Interviewer: The binder covers a strand near the end of the target chain, along with the helices and loops beside it. The target is a class I SAM-dependent methyltransferase from Lawsonia intracellularis, possibly a single domain of it.

Target sequence: MDDMLDWLKENTNHTFATYVKSKEGAWISPHTLPGHKNNFIWHNTKLGQSAQRKYSTTAWETDFLEQLLPSLITVHNLRTDIPFIDVGCGDGRITYLLHRAGFNKLVGIDLDEINVRNAASQTPSASLNNIIFMTGDVLCLPFKHNTLQQIFISGLPSLSNVFLNIYPLLTDSSMRGGGGYFFFLKNPP

Starting minibinder, 67 residues: MKIYVPLIFKKGKGDSIEDSIKDIDEILKALEKRKEKVKGKDDEEYKYVTSTIDELKEFKEVLKKLQ

Structure prediction before any mutation:
């Protein structure tokens, strides 16, 4: 049975092999990630909790993204049957929008352990083999070079630094399936 | 109405860097207009648009070095 966990094991380095599955089904690094200190505290503050609620459900922004994602599929001929990585996924808002748009092989990655556990708790039983949530730092993801065909990044600062860390992970044009897509969405405040 | 800024880059295809730079220039043009419209009216939006312009200019230089 091909599933996203098998894909992850094949396409990640030894660091991912150390991850531990939570009871919600999220994959959690047992070690402190480089950016973890400040983000780990965030959701325990009143400000962080308020920001999380603001972006967690139905907003005009969700309607915008629901219109954007199908357009990306049509305009760029994106494949829905290959892995699509959503970095900065939070509690899975965009990951699940991608799923509704037809992408059936998904990995959601967020620095915050509580976010990925919350996201994993929402995965429908029928999708458990197709949608994986894991902790990760966009500046130090455990993927092998030349493995990512489709990656979506939103709500993260430092576009140039993010790009430079992701670029070697993208499949190059000589690979079967072609060069990888890097999607970056800069969100308004 | 706030502005989302989507960027798309495909690695290693022919003139993909040139296409990305062209797309960034069009986005920058729109952001410069938005910057003037919100100046003095929406401080959060002004800060967001200004920082986004700076980020895109930096990213454009990164893409040029990949050529």
């Amino acid at each position: 049975m091909d599933d996203m966990l098998d894909w992850l094991k094949e396409n990640t380095n030894h660091t991912f092999a150390t991850y531990v599955k939570s009871k919600e089904g999220a994959w959690i690094s047992p070690h402190t990630l480089p950016g973890h200190k400040n983000n780990f505290i965030w959701h325990n503050t009143k400000l962080g909790q308020s920001a999380q609620r603001k972006y967690s459900t139905t907003a005009w922004e969700t309607d915008f993204l629901e219109q954007l994602l199908p357009s990306l599929i049509t305009v760029h001929n994106l494949r829905t049957d290959i892995p699509f990585i959503d970095v900065g996924c939070g509690d899975g808002r965009i990951t699940y929008l991608l799923h509704r748009a037809g992408f059936n092989k998904l990995v959601g990655i967020d620095l915050d352990e509580i976010n990925v556990r919350n996201a994993a708790s929402q995965t429908p039983s029928a999708s458990l083999n197709n949608i994986i949530f894991m902790t990760g730092d966009v500046l130090c993801l455990p993927f092998k070079h030349n493995t990512l065909q489709q990656i979506f990044i939103s709500g993260l600062p430092s576009l140039s630094n993010v790009f430079l860390n992701i670029y070697p992970l993208l499949t190059d044009s000589s690979m079967r399936g072609g060069g990888g897509y890097f999607f970056f969405l800069k969100n308004p405040p | 109405m706030k502005i989302y800024v989507p960027l798309i880059f495909k690695k290693g295809k022919g003139d993909s860097i040139e296409d990305s730079i062209k797309d960034i220039d069009e986005i920058l043009k729109a952001l410069e207009k938005r910057k003037e419209k919100v100046k003095g009216k929406d401080d959060e939006e002004y800060k967001y648009v200004t920082s986004t312009i700076d980020e895109l200019k930096e990213f454009k230089e990164v893409l040029k070095k990949l050529q």

How do the two meet?

Designer: The binder's strand pairs with the target's strand around F182 to K186, and the binder's second helix lies alongside. Every structure here, and every verdict on whether a mutation helps binding, comes from computation rather than measurement. Each variant is made from the running best and compared with it.

Interviewer: What happens to the binder with K11→N + E55→D + L56→I?

Designer: It ranks lower than the start. Just past the binder's strand, N11 trades hydrogen bonds to the backbone of target Y167 and L170 for one to T171. Binder D55 keeps the salt bridge to target K186 and I56 stays peripheral, so the loop change is a plausible cause, though not an isolated one.

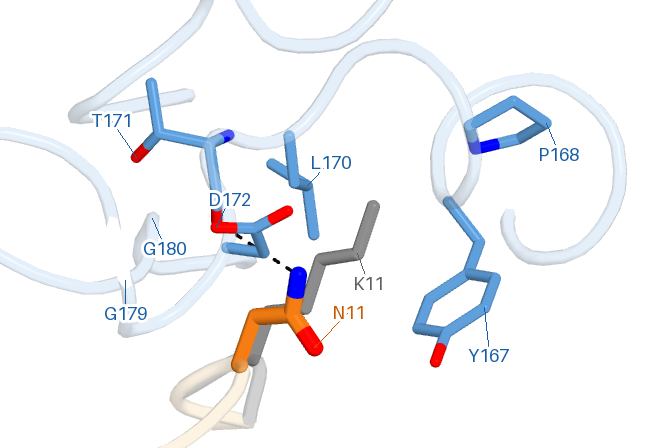
K11→N near target Y167, L170 and T171, with the old side chain gray, the new one orange and target residues blue. Dashes in these pictures mark polar contacts in a single prediction; the text follows the consensus of the predictions, so the two can differ.

Interviewer: And L56→M + F59→T, in the second helix?

Designer: That ranks far lower. Binder M56 reaches target L159 and F163, but position 59 loses its ring and its contact with L159. Flexible methionine may be a poor substitute for a broad aromatic face on this hydrophobic patch.

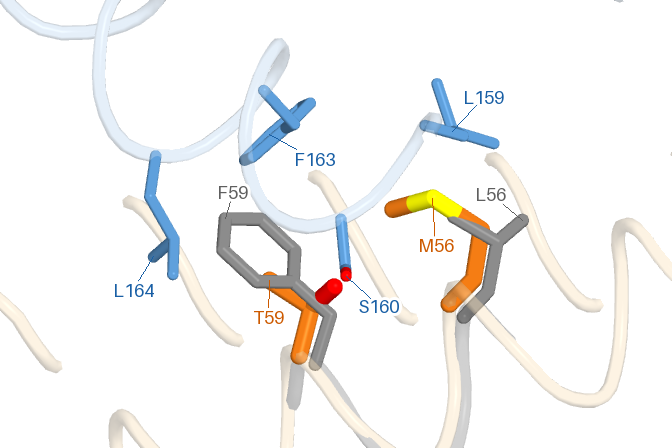
L56→M + F59→T by target L159 and F163, with the old binder laid onto the new pose.

Interviewer: What about E55→D + F59→Q?

Designer: It ranks far lower, and the binder cannot be placed reliably. The mutations shorten the acid that paired with target K186 and put a polar amide where a ring met L159 and F163. Either could contribute.

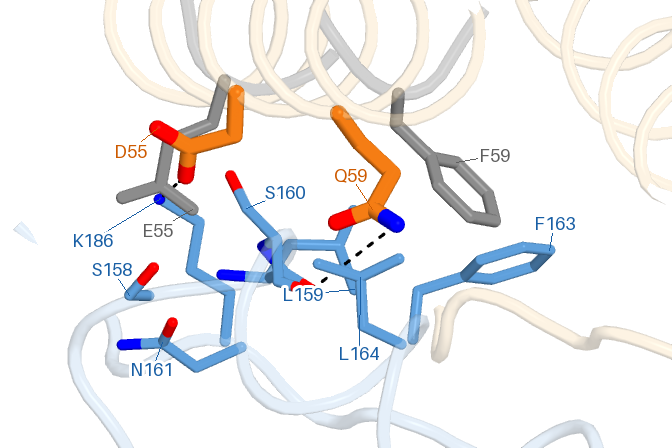
E55→D + F59→Q near target L159, F163 and K186.

Interviewer: How does K11→F + Y48→L + E55→R fare?

Designer: Far lower too, with no trustworthy arrangement to inspect. Binder positions 11 and 48 lose their hydrogen-bonding side chains, and I infer that R55 could repel target K186, which glutamate attracted.

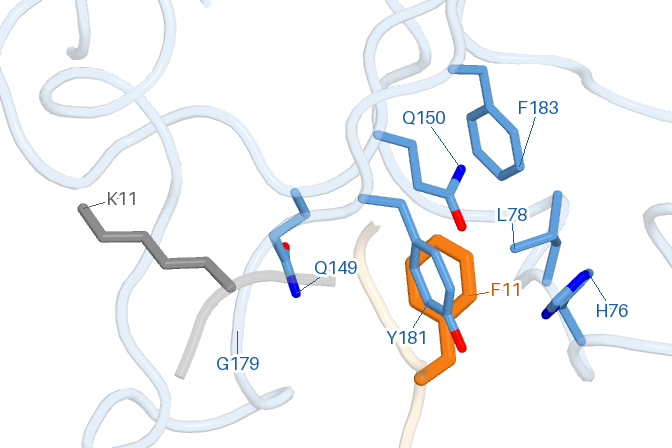
K11→F near target Q149, G179 and Y181, with the variant laid onto the earlier design's pose.

Interviewer: What comes of P6→F + I8→V + E44→A?

Designer: This ranks higher and becomes the running best. On the binder's strand, P6 touched only target L185, whereas F6 also reaches L68, L72, F152, F183 and F184. Binder V8 keeps the same partners, and A44 stays at the fringe. Filling that hydrophobic pocket is the likeliest explanation, although the three mutations arrive together.

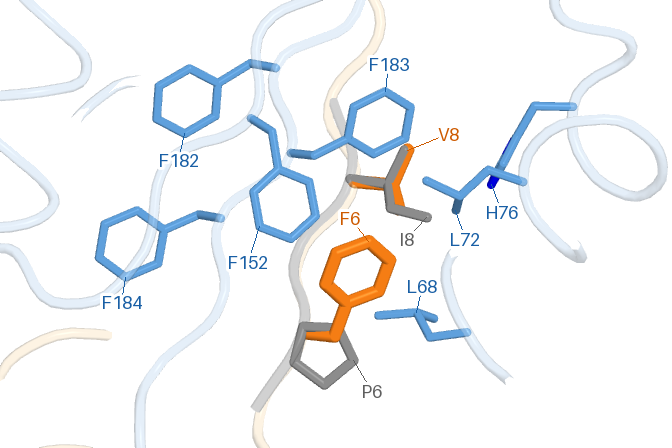
P6→F + I8→V among target L68, L72, H76, F152 and F183.

Interviewer: From there, Y4→T + F6→I + E55→Y?

Designer: The variant ranks far lower. Binder T4 loses target W60 and F64, and I6 no longer reaches F152, F183 or F184. Binder Y55 gains hydrogen bonds to the target backbone at L156 and P157 but gives up the K186 salt bridge. The gains apparently fail to cover the losses.

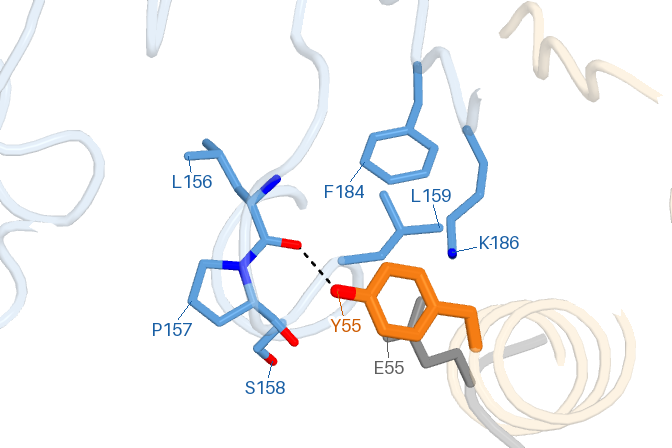
E55→Y beside target L156, P157 and K186.

Interviewer: Where does K2→L + K11→Y + Y48→W land?

Designer: Far lower. Binder L2 loses target W60, while W48 still lies along the target's tail. Binder K11 forms a salt bridge with target D172 in the running best; tyrosine forfeits it and bonds to the backbone of L148 and Q149 instead. That loop may prefer a positive charge.

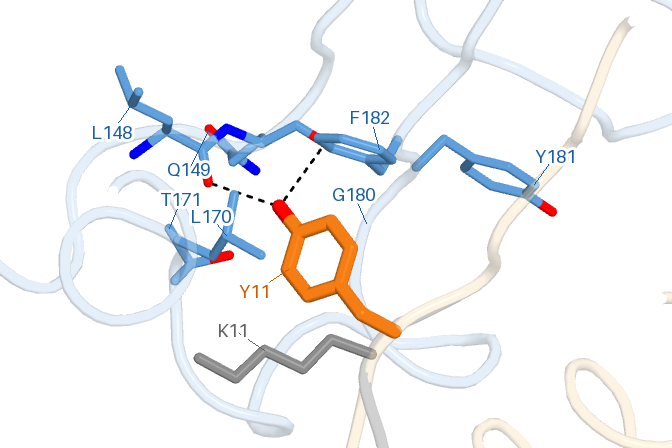
K11→Y near target L148, Q149 and L170.

Interviewer: And Y4→P + F9→D?

Designer: It ranks far lower, and the binder shifts. Its F9 sat among target F163, Y167, L170 and F182, whereas D9 touches only G178 and loses the backbone pairing. Binder P4 moves to target F183. The cost of burying a charge could explain the displacement.

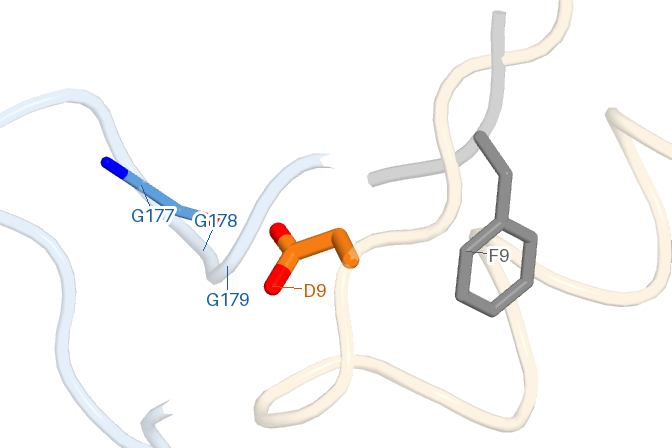
F9→D near target G177, G178 and G179, with the old binder laid onto the new pose.

Interviewer: What does F9→N + A44→D do?

Designer: Again the ranking is far lower and the binder moves. Its N9 leaves the aromatic cluster for target G179 and Y181, while D44 only grazes target P189. Asparagine is neutral, which suggests that losing the ring matters even without a charge.

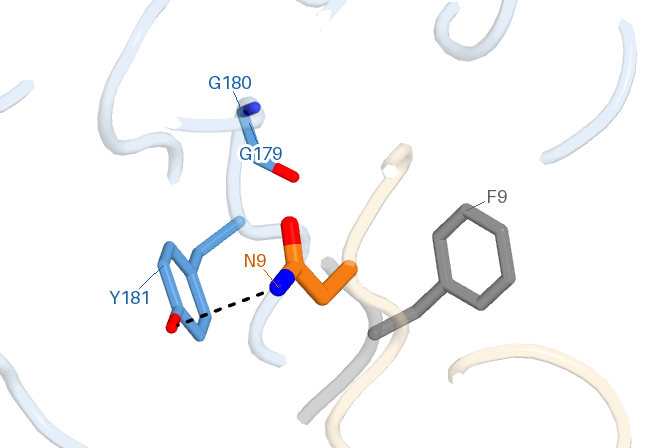
F9→N by target G179 and Y181, with the old binder laid onto the new pose.

Interviewer: How about K2→Y + L7→Y + Y48→E?

Designer: That one ranks lower. Binder Y2 exchanges target W60 and P188 for P189, and binder Y7 keeps its backbone pairing but loses leucine's side-chain contacts. Binder Y48 spanned target K186 through P189, while glutamate holds only N187. Thinner packing overall may be responsible.

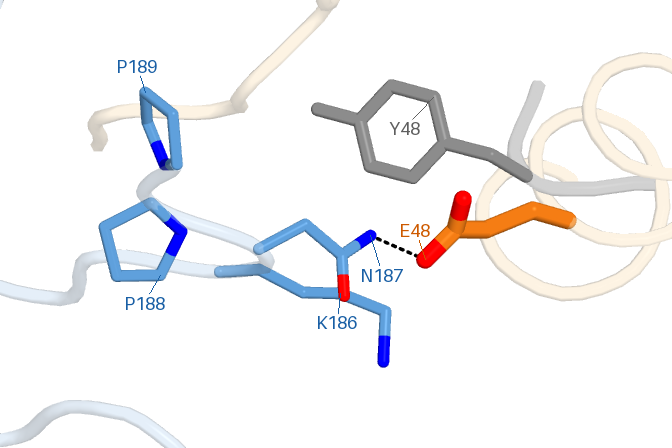
Y48→E beside target K186, N187, P188 and P189.

Interviewer: What of Y4→P + S20→T?

Designer: It ranks higher, and both mutations carry forward. In the loop before the binder's strand, P4 keeps target W60 and F64 but loses L185 and P188. Binder position 20, in the first helix, has no lasting target contact either way. A hydrogen bond appears between binder T52 and target K186, but the contacts don't clearly explain the gain. Proline may stiffen the loop, and its presence here points to F9→D as the earlier problem.

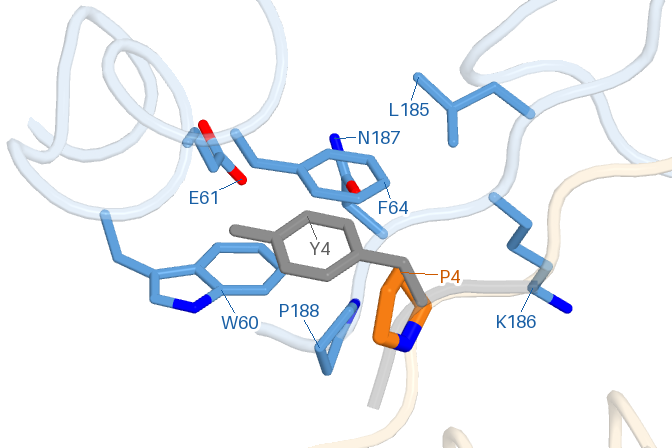
Y4→P near target W60, F64 and L185.

Interviewer: On that background, V5→D + Y48→W + V62→E?

Designer: Far lower, with the binder repositioned. Its D5 hydrogen-bonds to target W60, but W48 retains only target K186, and binder E62 loses valine's contacts with target F163 and L164. A carboxylate probably suits that oily patch poorly.

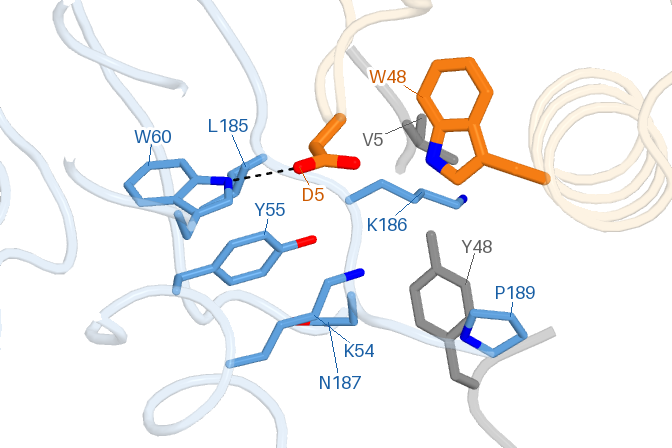
V5→D + Y48→W near target Y55, W60 and K186.

Interviewer: And K11→R + E45→N?

Designer: This pair ranks lower. Binder R11 keeps the hydrogen bonds to the target backbone, yet touches D172 without the salt bridge. In the second helix, binder N45 settles against target P189. Lysine's geometry may matter as well as its charge, though the two mutations are not separated.

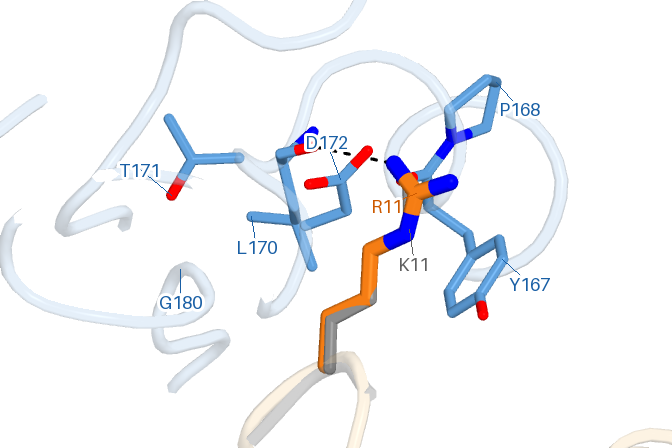
K11→R beside target Y167, L170 and D172.

Interviewer: What is the result of K2→V + F6→M + E55→M?

Designer: A lower rank. Binder V2 loses the hydrogen bond to target P189, and binder M6 stays in the pocket but misses target F183 and L185. Binder M55 swaps the salt bridge for nonpolar contacts. Hydrophobic character alone seems insufficient at these sites.

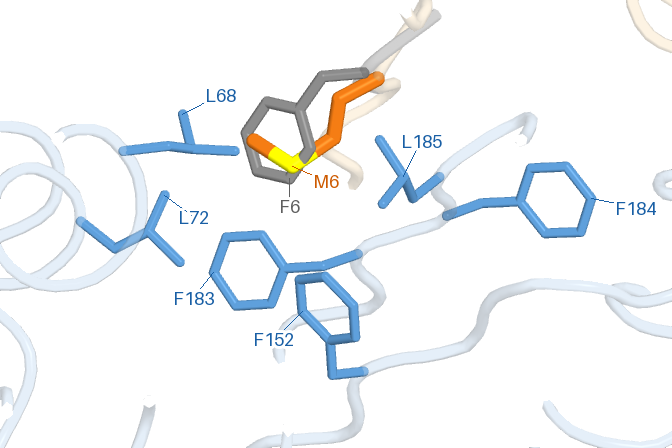
F6→M among target L68, L72, F152 and F183.

Interviewer: How does I3→K + L7→G + F59→G compare?

Designer: It ranks far lower. Binder position 3 stays marginal. The glycines remove the side chains that covered target F184, L159 and F163, although the backbone pairing with F184 survives. They may also loosen the binder's own strand and helix.

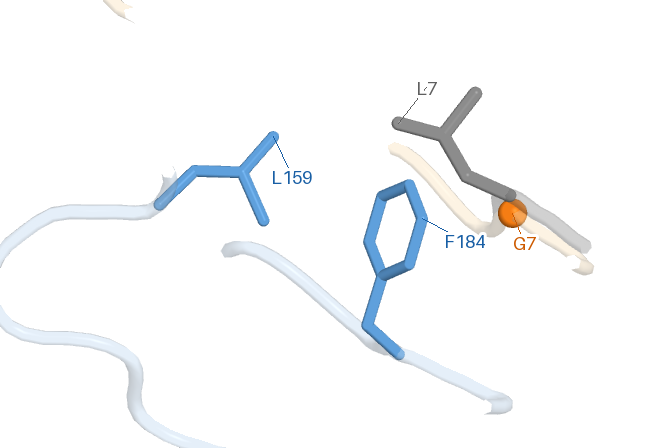
L7→G by target L159 and F184.

Interviewer: And F9→N + L56→F + E58→V?

Designer: Far lower, with no dependable placement of the binder. Its E58 had rested against target S160, and L56 only skimmed target L159. The new contacts are unknown, but the outcome matches the other variants that replace binder F9.

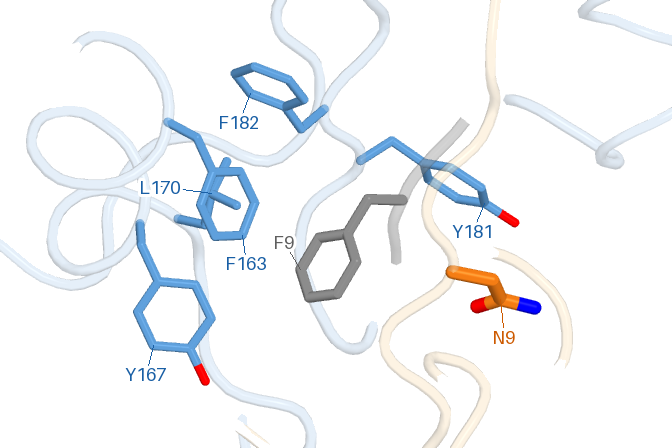
F9→N near target F163, Y167 and F182, with the variant laid onto the earlier design's pose.

Interviewer: What about I24→V + E45→N?

Designer: It ranks lower. Before and after, binder position 24 has no stable target contact and position 45 just brushes target P189. Some contacts rearrange elsewhere, including binder F6 losing target F152, but they offer no clear explanation. E45→N also accompanies K11→R, a further reason not to blame arginine alone.

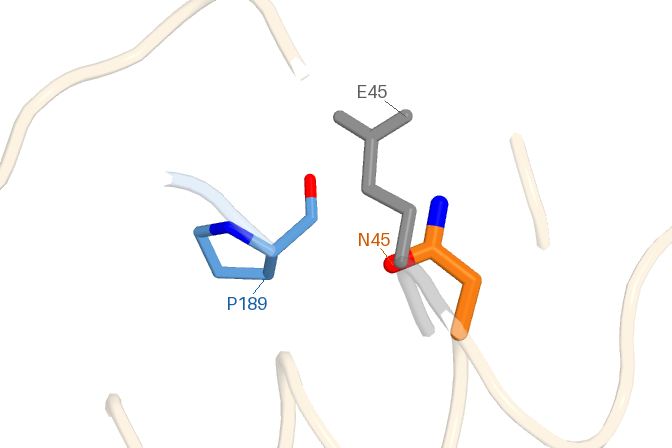
E45→N beside target P189.

Interviewer: Which design is best overall?

Designer: The one carrying Y4→P + P6→F + I8→V + S20→T + E44→A. It ranks higher than the start, and its interface is predicted with confidence.

Final sequence: MKIPVFLVFKKGKGDSIEDTIKDIDEILKALEKRKEKVKGKDDAEYKYVTSTIDELKEFKEVLKKLQ

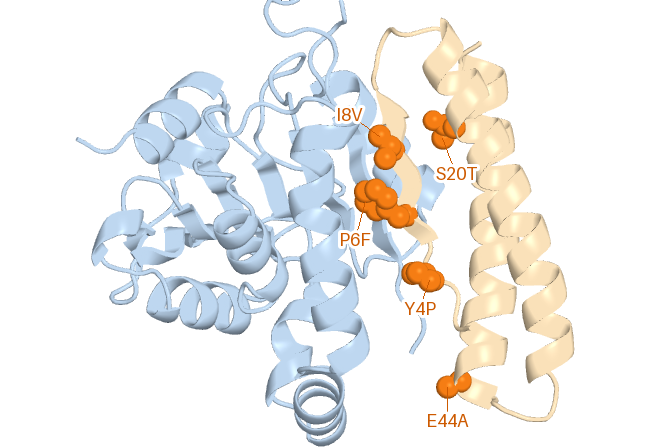
The whole final complex, with the target pale blue, the binder pale orange and side chains that differ from the start as orange spheres.

Interviewer: So what does this target want from a binder?

Designer: The predictions favor a strand paired with target F182, F184 and K186, with hydrophobic side chains on both faces. That means phenylalanine at binder position 6 for the pocket by target L68, L72 and F152, another at 9 for the cluster around target F163 and Y167, and aliphatic residues at 7 and 8. Proline fits at binder position 4, against target W60 and F64.

Along the binder's helix, they favor F59 and V62 over the patch around target F163, and Y48 along the target's tail. Binder K11 and E55 supply charges complementary to target D172 and K186.

They disfavor polar residues at binder positions 9, 59 and 62, glycine at 7 and 59, and trading the salt bridges for bulk. Since every variant combines mutations, each of these preferences remains an inference.